Q: How does a binder cover a site where aromatic side chains lie among charged ones, burying the rings while leaving the charges with partners or water? The target is an AraC effector-binding domain-containing protein from Erysipelotrichales.

Target sequence: MREHSFAQGEEYVENTYAIDTATVAGQLIASIRFTGRYRDLDTHIPLLYKAVKGNASGKHFNLYHDEECKEAADIELCIPVKKEIHHPSLTCRYLEKLHALHTTHHGGYDTLWIAYKALFAYANDQGIRILTPSREDYVKGPGMLFRGNPDAYVTEIYLPFAREEHRR

Starting minibinder, 84 residues: MDKELEKLTKEKVKNPSLEDFEKFMKSLPKDGSLEAYKEAADKKVSKNPEHGELFKLIVDENTSEQAAKFALRALRRYLELNQQ

Predicted structure:
């Protein structure tokens, strides 16, 4: 393997979760919100892109509204758009500015649960309460034609949160 | 710790099937507490060590109830998208 030919440790990218607070600007989005299986995303994603066509101003991202694992999940598939869209299958809405705990996950989706545990461990140490929805931006992921190498995927995770107000 | 956890997960040969995952989730009491999650993972290790070890890593003694719920949510999503 090409990467085994380098000095050990320098060329390997492993997750050390750097957790910070981030602000995601408010944006106009088109979305499909459904209750169903996560595998149903494979059906909805092409439909979303077909419905928005050239009005898309970025890649799709997902909002996961559940606070726990569910068989029928509340999933919102979102894409930023240039201007308001009126389409019977879509909601077009302004998604408000998001203040969130953030980390970057490198690798396949089989290890995303580790990123979530890291985010919650940080929140616990800081006295921060995590809220929903969880936002995932797939900066680098499977292509339309072919999955690619999951080890090269990059996912940004944003978890809204509440801080304790100054009281006492 | 995250690097060690990721390495251990990658070195485990198998994620559970979606069916095995659902059996684990159904073994929890309806209003499952963190203790119920941990007890279920311990029983799973005894019954099926390969898959039980993964559940025990997800719901270890330093994991909050909310963290366990979100972590299992992420794992289910992966299993649904990758076991067809």
């Amino acid at each position: 393997m090409r990467e085994h030919s380098f000095a050990q440790g320098e060329e390997y990218v492993e997750n050390t979760y750097a957790i910070d607070t981030a602000t995601v600007a408010g944006q106009l989005i088109a979305s499909i919100r459904f209750t169903g299986r996560y595998r149903d995303l494979d059906t909805h994603i092409p439909l979303l892109y077909k419905a928005v066509k050239g009005n898309a101003s970025g890649k799709h991202f997902n909002l996961y509204h559940d606070e726990e694992c569910k068989e029928a999940a509340d999933i919102e598939l979102c894409i930023p758009v240039k201007k308001e869209i009126h389409h019977p299958s879509l909601t077009c809405r302004y998604l408000e500015k998001l203040h969130a705990l953030h980390t970057t996950h490198h690798g396949g989706y089989d290890t995303l649960w580790i990123a979530y545990k890291a985010l919650f461990a940080y929140a616990n140490d800081q006295g921060i309460r995590i809220l929903t929805p969880s936002r995932e931006d797939y900066v680098k992921g499977p292509g339309m034609l072919f999955r690619g190498n999951p080890d090269a995927y990059v996912t940004e995770i944003y978890l809204p949160f509440a801080r304790e107000e100054h009281r006492r | 710790m995250d690097k060690e956890l990721e390495k251990l997960t990658k070195e485990k040969v198998k994620n559970p099937s979606l069916e095995d995952f659902e059996k684990f989730m159904k073994s929890l009491p309806k209003d499952g507490s963190l203790e119920a999650y941990k007890e279920a993972a311990d029983k799973k290790v005894s019954k099926n060590p390969e898959h039980g070890e993964l559940f025990k890593l997800i719901v270890d003694e330093n994991t909050s109830e909310q963290a366990a719920k979100f972590a299992l949510r992420a794992l289910r999503r992966y299993l649904e998208l990758n076991q067809q």

A: This binder lays helix 5 across the site, with support from helices 1, 2 and 4. Nothing here comes from an assay: structures and effects on binding are all predicted. Each step makes one binder substitution in the baseline, the best design so far.

Q: Does Q66E, in helix 5, damage binding?

A: It doesn't; predicted binding is stable. Glutamate still rests against target F120 but loses glutamine's hydrogen bond to the backbone of target I130, so that bond seems dispensable. A tie leaves the baseline unchanged.

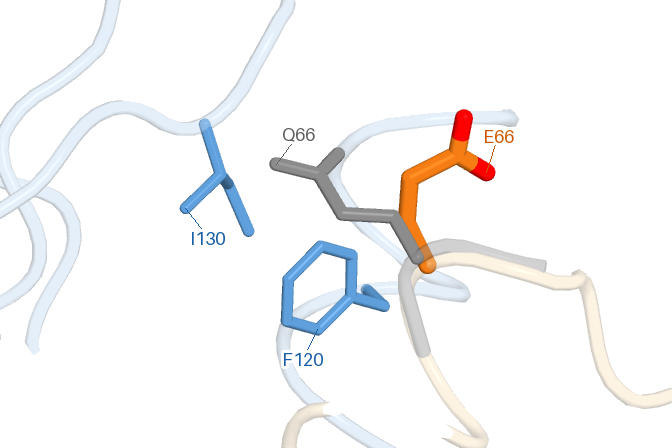
Q66E beside target F120 and I130, with the old side chain gray, the new one orange and target residues blue. Each close-up shows one of several predicted models, with close polar atoms joined by dashes; the text goes by what most predictions agree on, which may be fewer bonds.

Q: Suppose helix 2 carries E22N. Is the binder poorer?

A: No, it is predicted to be about as good. Neutral asparagine removes a negative charge near target E71 and hardly touches it, suggesting that the repulsion costs little.

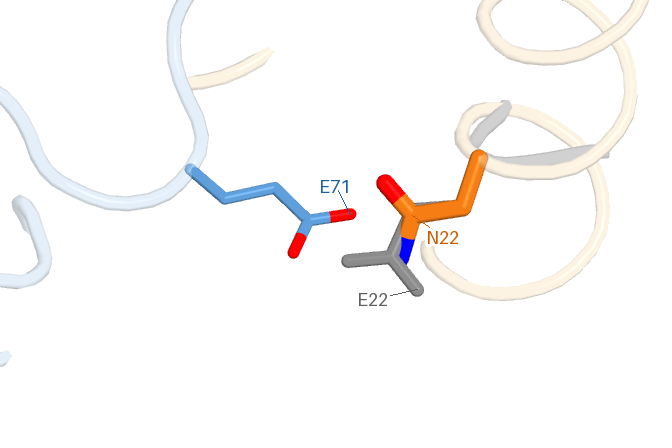
E22N near target E71.

Q: Does R76N, in helix 5, strengthen, weaken or preserve binding?

A: Preserves it, by this prediction. The shorter side chain leaves target E71 but still meets target Y38 and C69, while binder E80 gains a salt bridge to target R37.

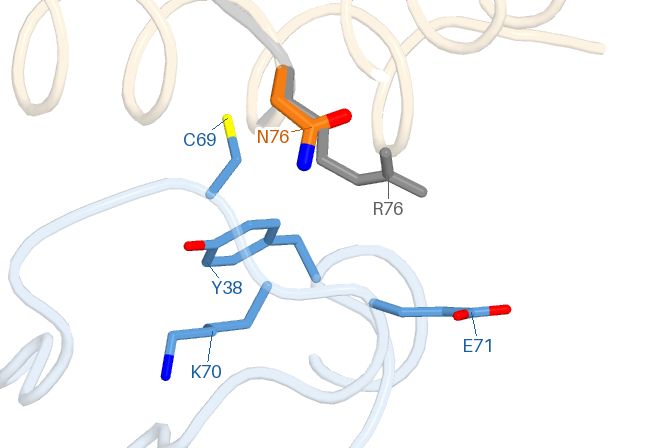
R76N with target Y38, C69 and E71.

Q: Does L5I, in helix 1, retain less affinity than the baseline?

A: No, computed affinity is about the same. Leucine lies against target I114, whereas isoleucine, branched nearer the backbone, only grazes target F6 and Y12 in the new pose.

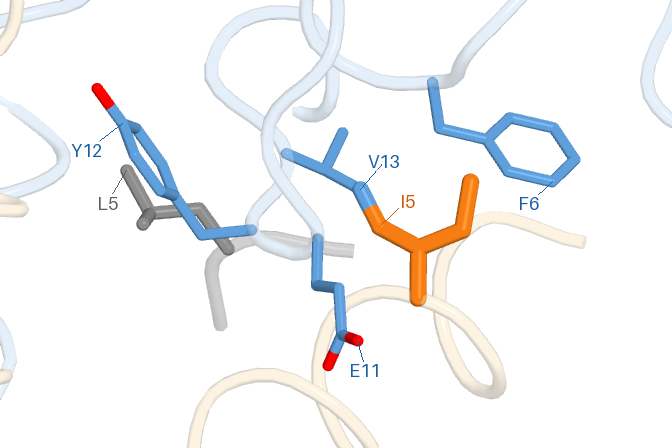
L5I near target F6 and Y12, with the old binder laid onto the new pose.

Q: Is Q84S, at the C-terminus, a help or a hindrance?

A: Neither, in the prediction. Both polar side chains lack a steady target contact.

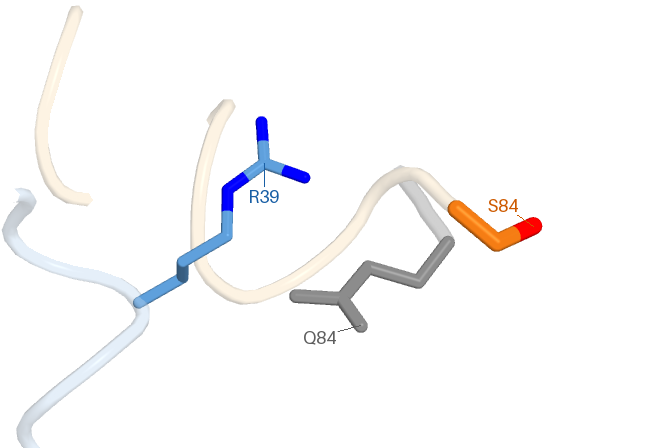
Q84S near target R39.

Q: Does K3Q, in helix 1, give the target a stronger partner?

A: No, an equivalent one is expected. Lysine's contact with target E14 gives way to glutamine brushing target T16 and H106.

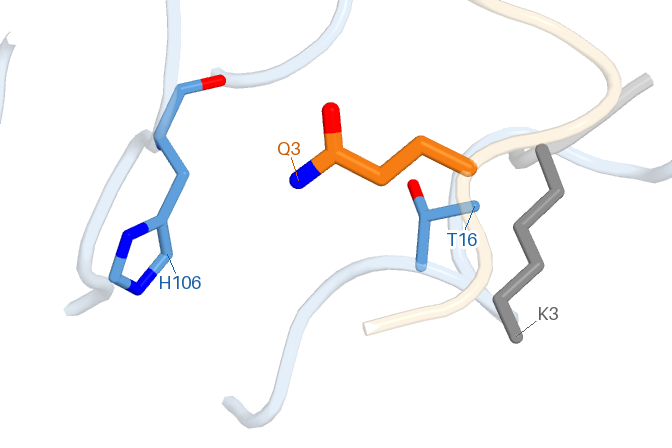
K3Q near target T16 and H106, with the old binder laid onto the new pose.

Q: Does F70N, in helix 5, harm binding?

A: It does; predicted binding suffers greatly, and the baseline keeps F70. Phenylalanine nestles among target E67, Y116, F120 and T132. Asparagine hydrogen-bonds to the E67 backbone but keeps only the packing against F120. A small amide probably cannot replace the ring's broad nonpolar surface.

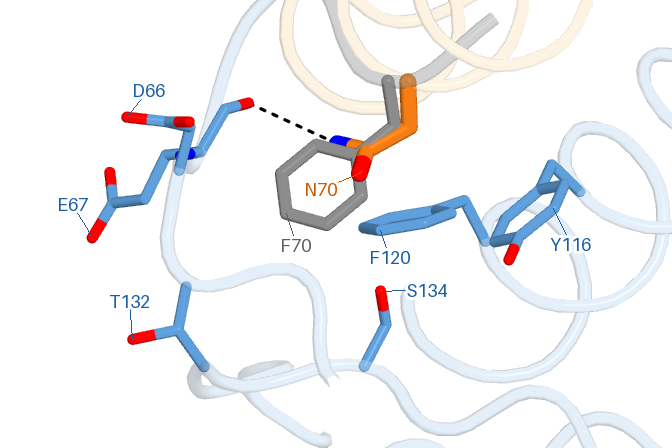
F70N among target E67, Y116, F120 and T132.

Q: With K44F in helix 3, would this be a poorer binder?

A: No, a better one is predicted, and it becomes the baseline. Neither residue touches the target steadily, so the contacts don't explain the gain.

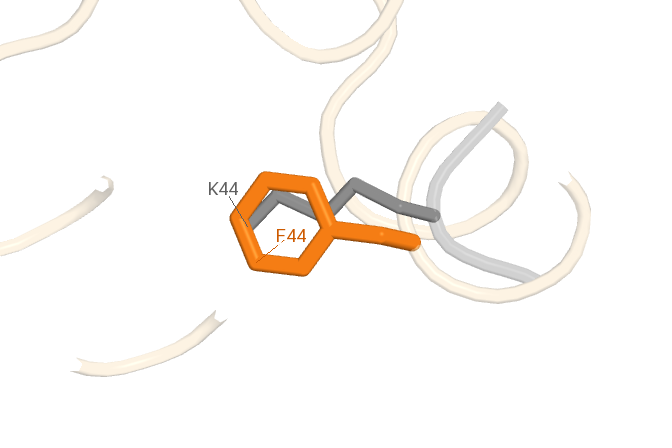
K44F, with no target residue close enough to draw.

Q: What is your estimate for E50K, in helix 4?

A: Modelled binding is preserved. The charge reverses at a position with no lasting target contact before or after.

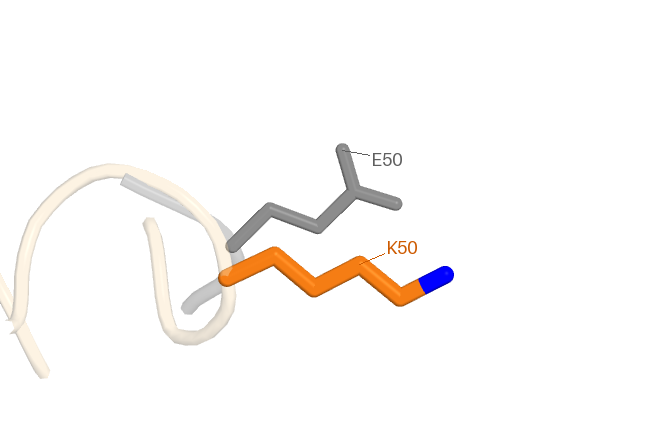
E50K, with no target residue close enough to draw.

Q: Does R76L, in helix 5, hold less affinity than the baseline?

A: No, about the same is expected. Like asparagine, leucine keeps target Y38 and C69 and loses E71. Together the variants suggest that this position needs no positive charge.

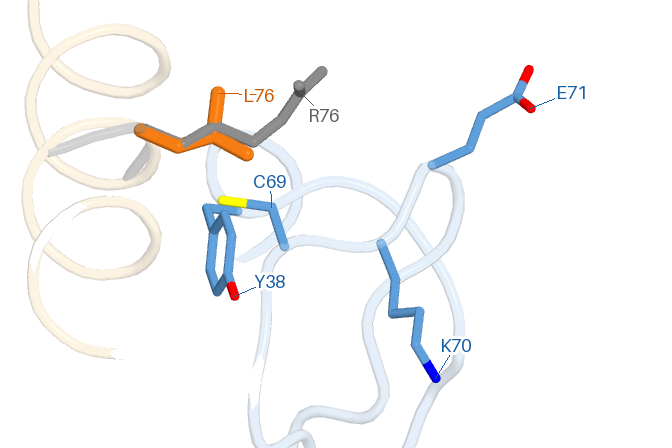
R76L with target Y38, C69 and E71.

Q: What is your verdict on L5F, in helix 1?

A: Neither help nor hindrance to predicted binding. The ring takes over leucine's contact with target I114, and binder D2 picks up target T16, without evident benefit.

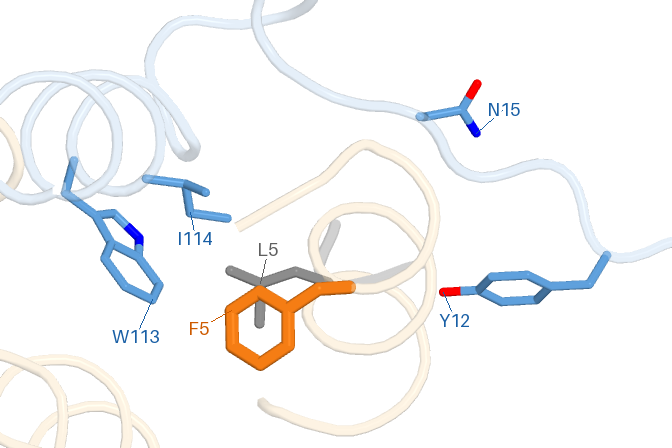
L5F near target W113 and I114.

Q: Does Q66D, in helix 5, make a stronger partner?

A: No, an equivalent one, as modelled. Aspartate keeps target F120 and, like glutamate, loses the bond to target I130. Binder K69 also loses its salt bridge with target E68, apparently at little cost.

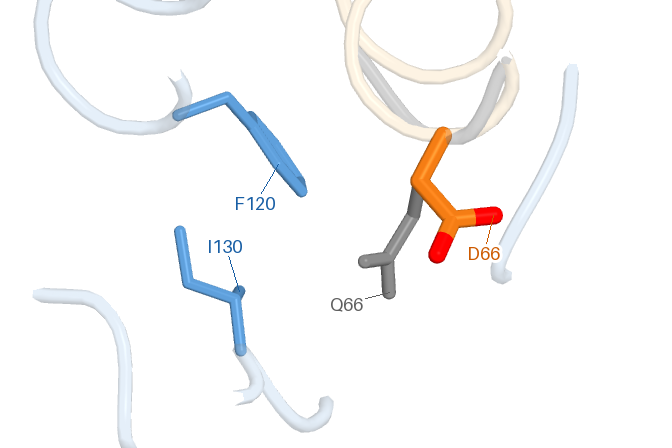
Q66D beside target F120 and I130.

Q: Is I58F, in helix 4, damaging?

A: It is; predicted binding suffers, so I58 stays. Both residues lie against target W113, but phenylalanine loses this position's backbone hydrogen bond to target K117, and binder L57 now meets W113. The bulkier ring may shift how helix 4 sits.

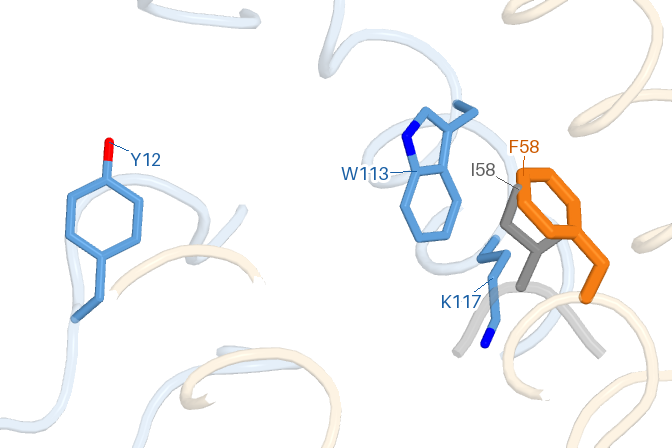
I58F with target W113 and K117.

Q: Suppose Y78H is present in helix 5. Is binding poorer?

A: No, it is computed to be about as good. Histidine retains tyrosine's contacts with target Y109 and D110, so a smaller ring seems sufficient.

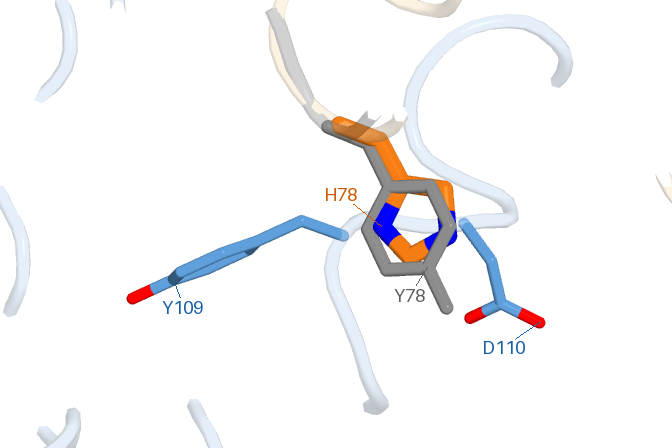
Y78H beside target Y109 and D110.

Q: Would A68V, in helix 5, strengthen, weaken or preserve binding?

A: Strengthen it, by this prediction, so it joins K44F in the baseline. Neither alanine nor valine makes steady target contact, but other contacts change. Binder L5 reaches target K117, and binder T9 meets target T111 and hydrogen-bonds to target W113. Meanwhile binder L54 leaves W113, and binder L57 and I58 lose their backbone bonds to K117. The extra bulk may adjust the helical bundle in favor of helix 1.

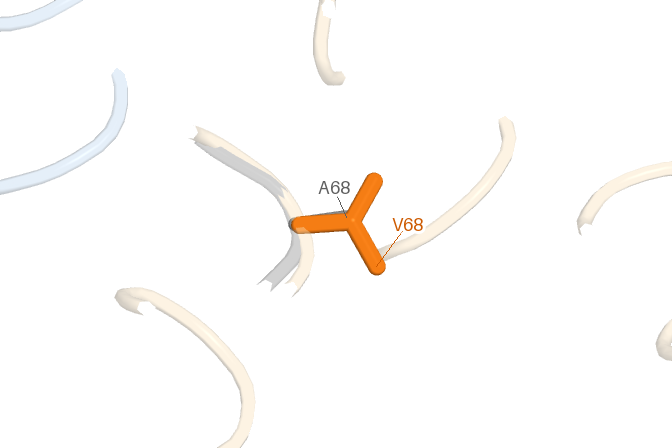
A68V, with no target residue close enough to draw.

Q: Does E80L, in helix 5, retain less affinity than this baseline?

A: Yes, far less is predicted, so E80 stays. Glutamate lies against target R37 and Y38 and hydrogen-bonds to the backbone of target Y38 and R39. Leucine still touches Y38 and bonds to R39 through its own backbone, but its side chain cannot accept hydrogen bonds. The new contacts of binder L5 and T9 disappear too. The carboxylate probably anchors this end of the helix.

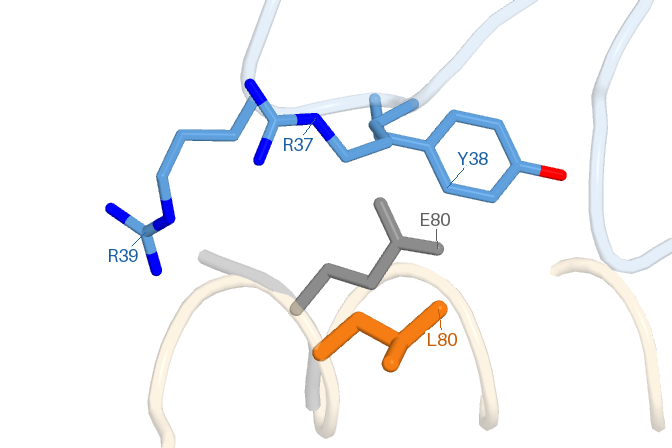
E80L with target R37, Y38 and R39.

Q: Does L72M, in helix 5, help or hinder?

A: Neither, really, in the prediction. Both side chains only skim target C69, and a new salt bridge from binder K3 to target E14 brings no clear gain.

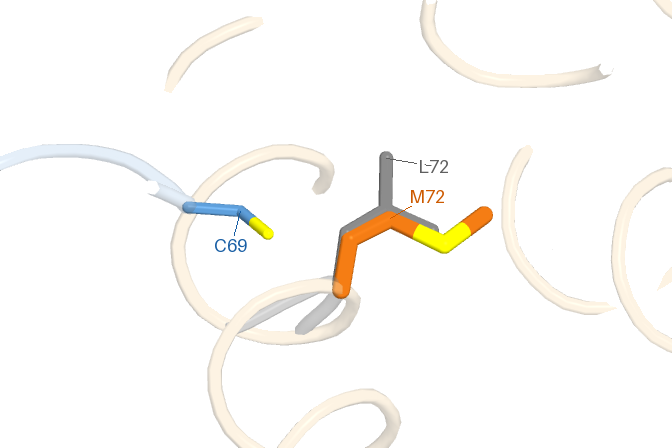
L72M near target C69.

Q: Which design comes out best overall?

A: The one carrying K44F and A68V, predicted to be far better than the start, with a confidently modelled interface.

Final sequence: MDKELEKLTKEKVKNPSLEDFEKFMKSLPKDGSLEAYKEAADKFVSKNPEHGELFKLIVDENTSEQAVKFALRALRRYLELNQQ

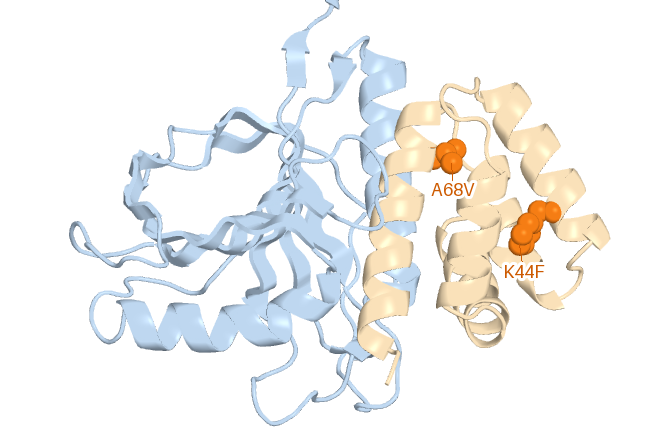
The final complex, with the target pale blue, the binder pale orange and the K44F and A68V side chains as orange spheres.

Q: What does this target want from a binder?

A: The predictions favor a helix 5 combining nonpolar packing with polar anchoring: aromatic F70 against target Y116 and F120, and the E80 carboxylate against the backbone of target Y38 and R39. Binder A71 and A74 fit against target W113, while binder R73 and R77 bond to target S134 and E136 respectively, though no substitution tests these four.

They also favor isoleucine at binder position 58 and, away from direct contact, the nonpolar F44 and V68. Binder positions 5, 22, 66, 76 and 78 tolerate the replacements tried. The changes to avoid, by these predictions, are a small polar residue at 70, a hydrocarbon side chain at 80 and a bulky ring at 58.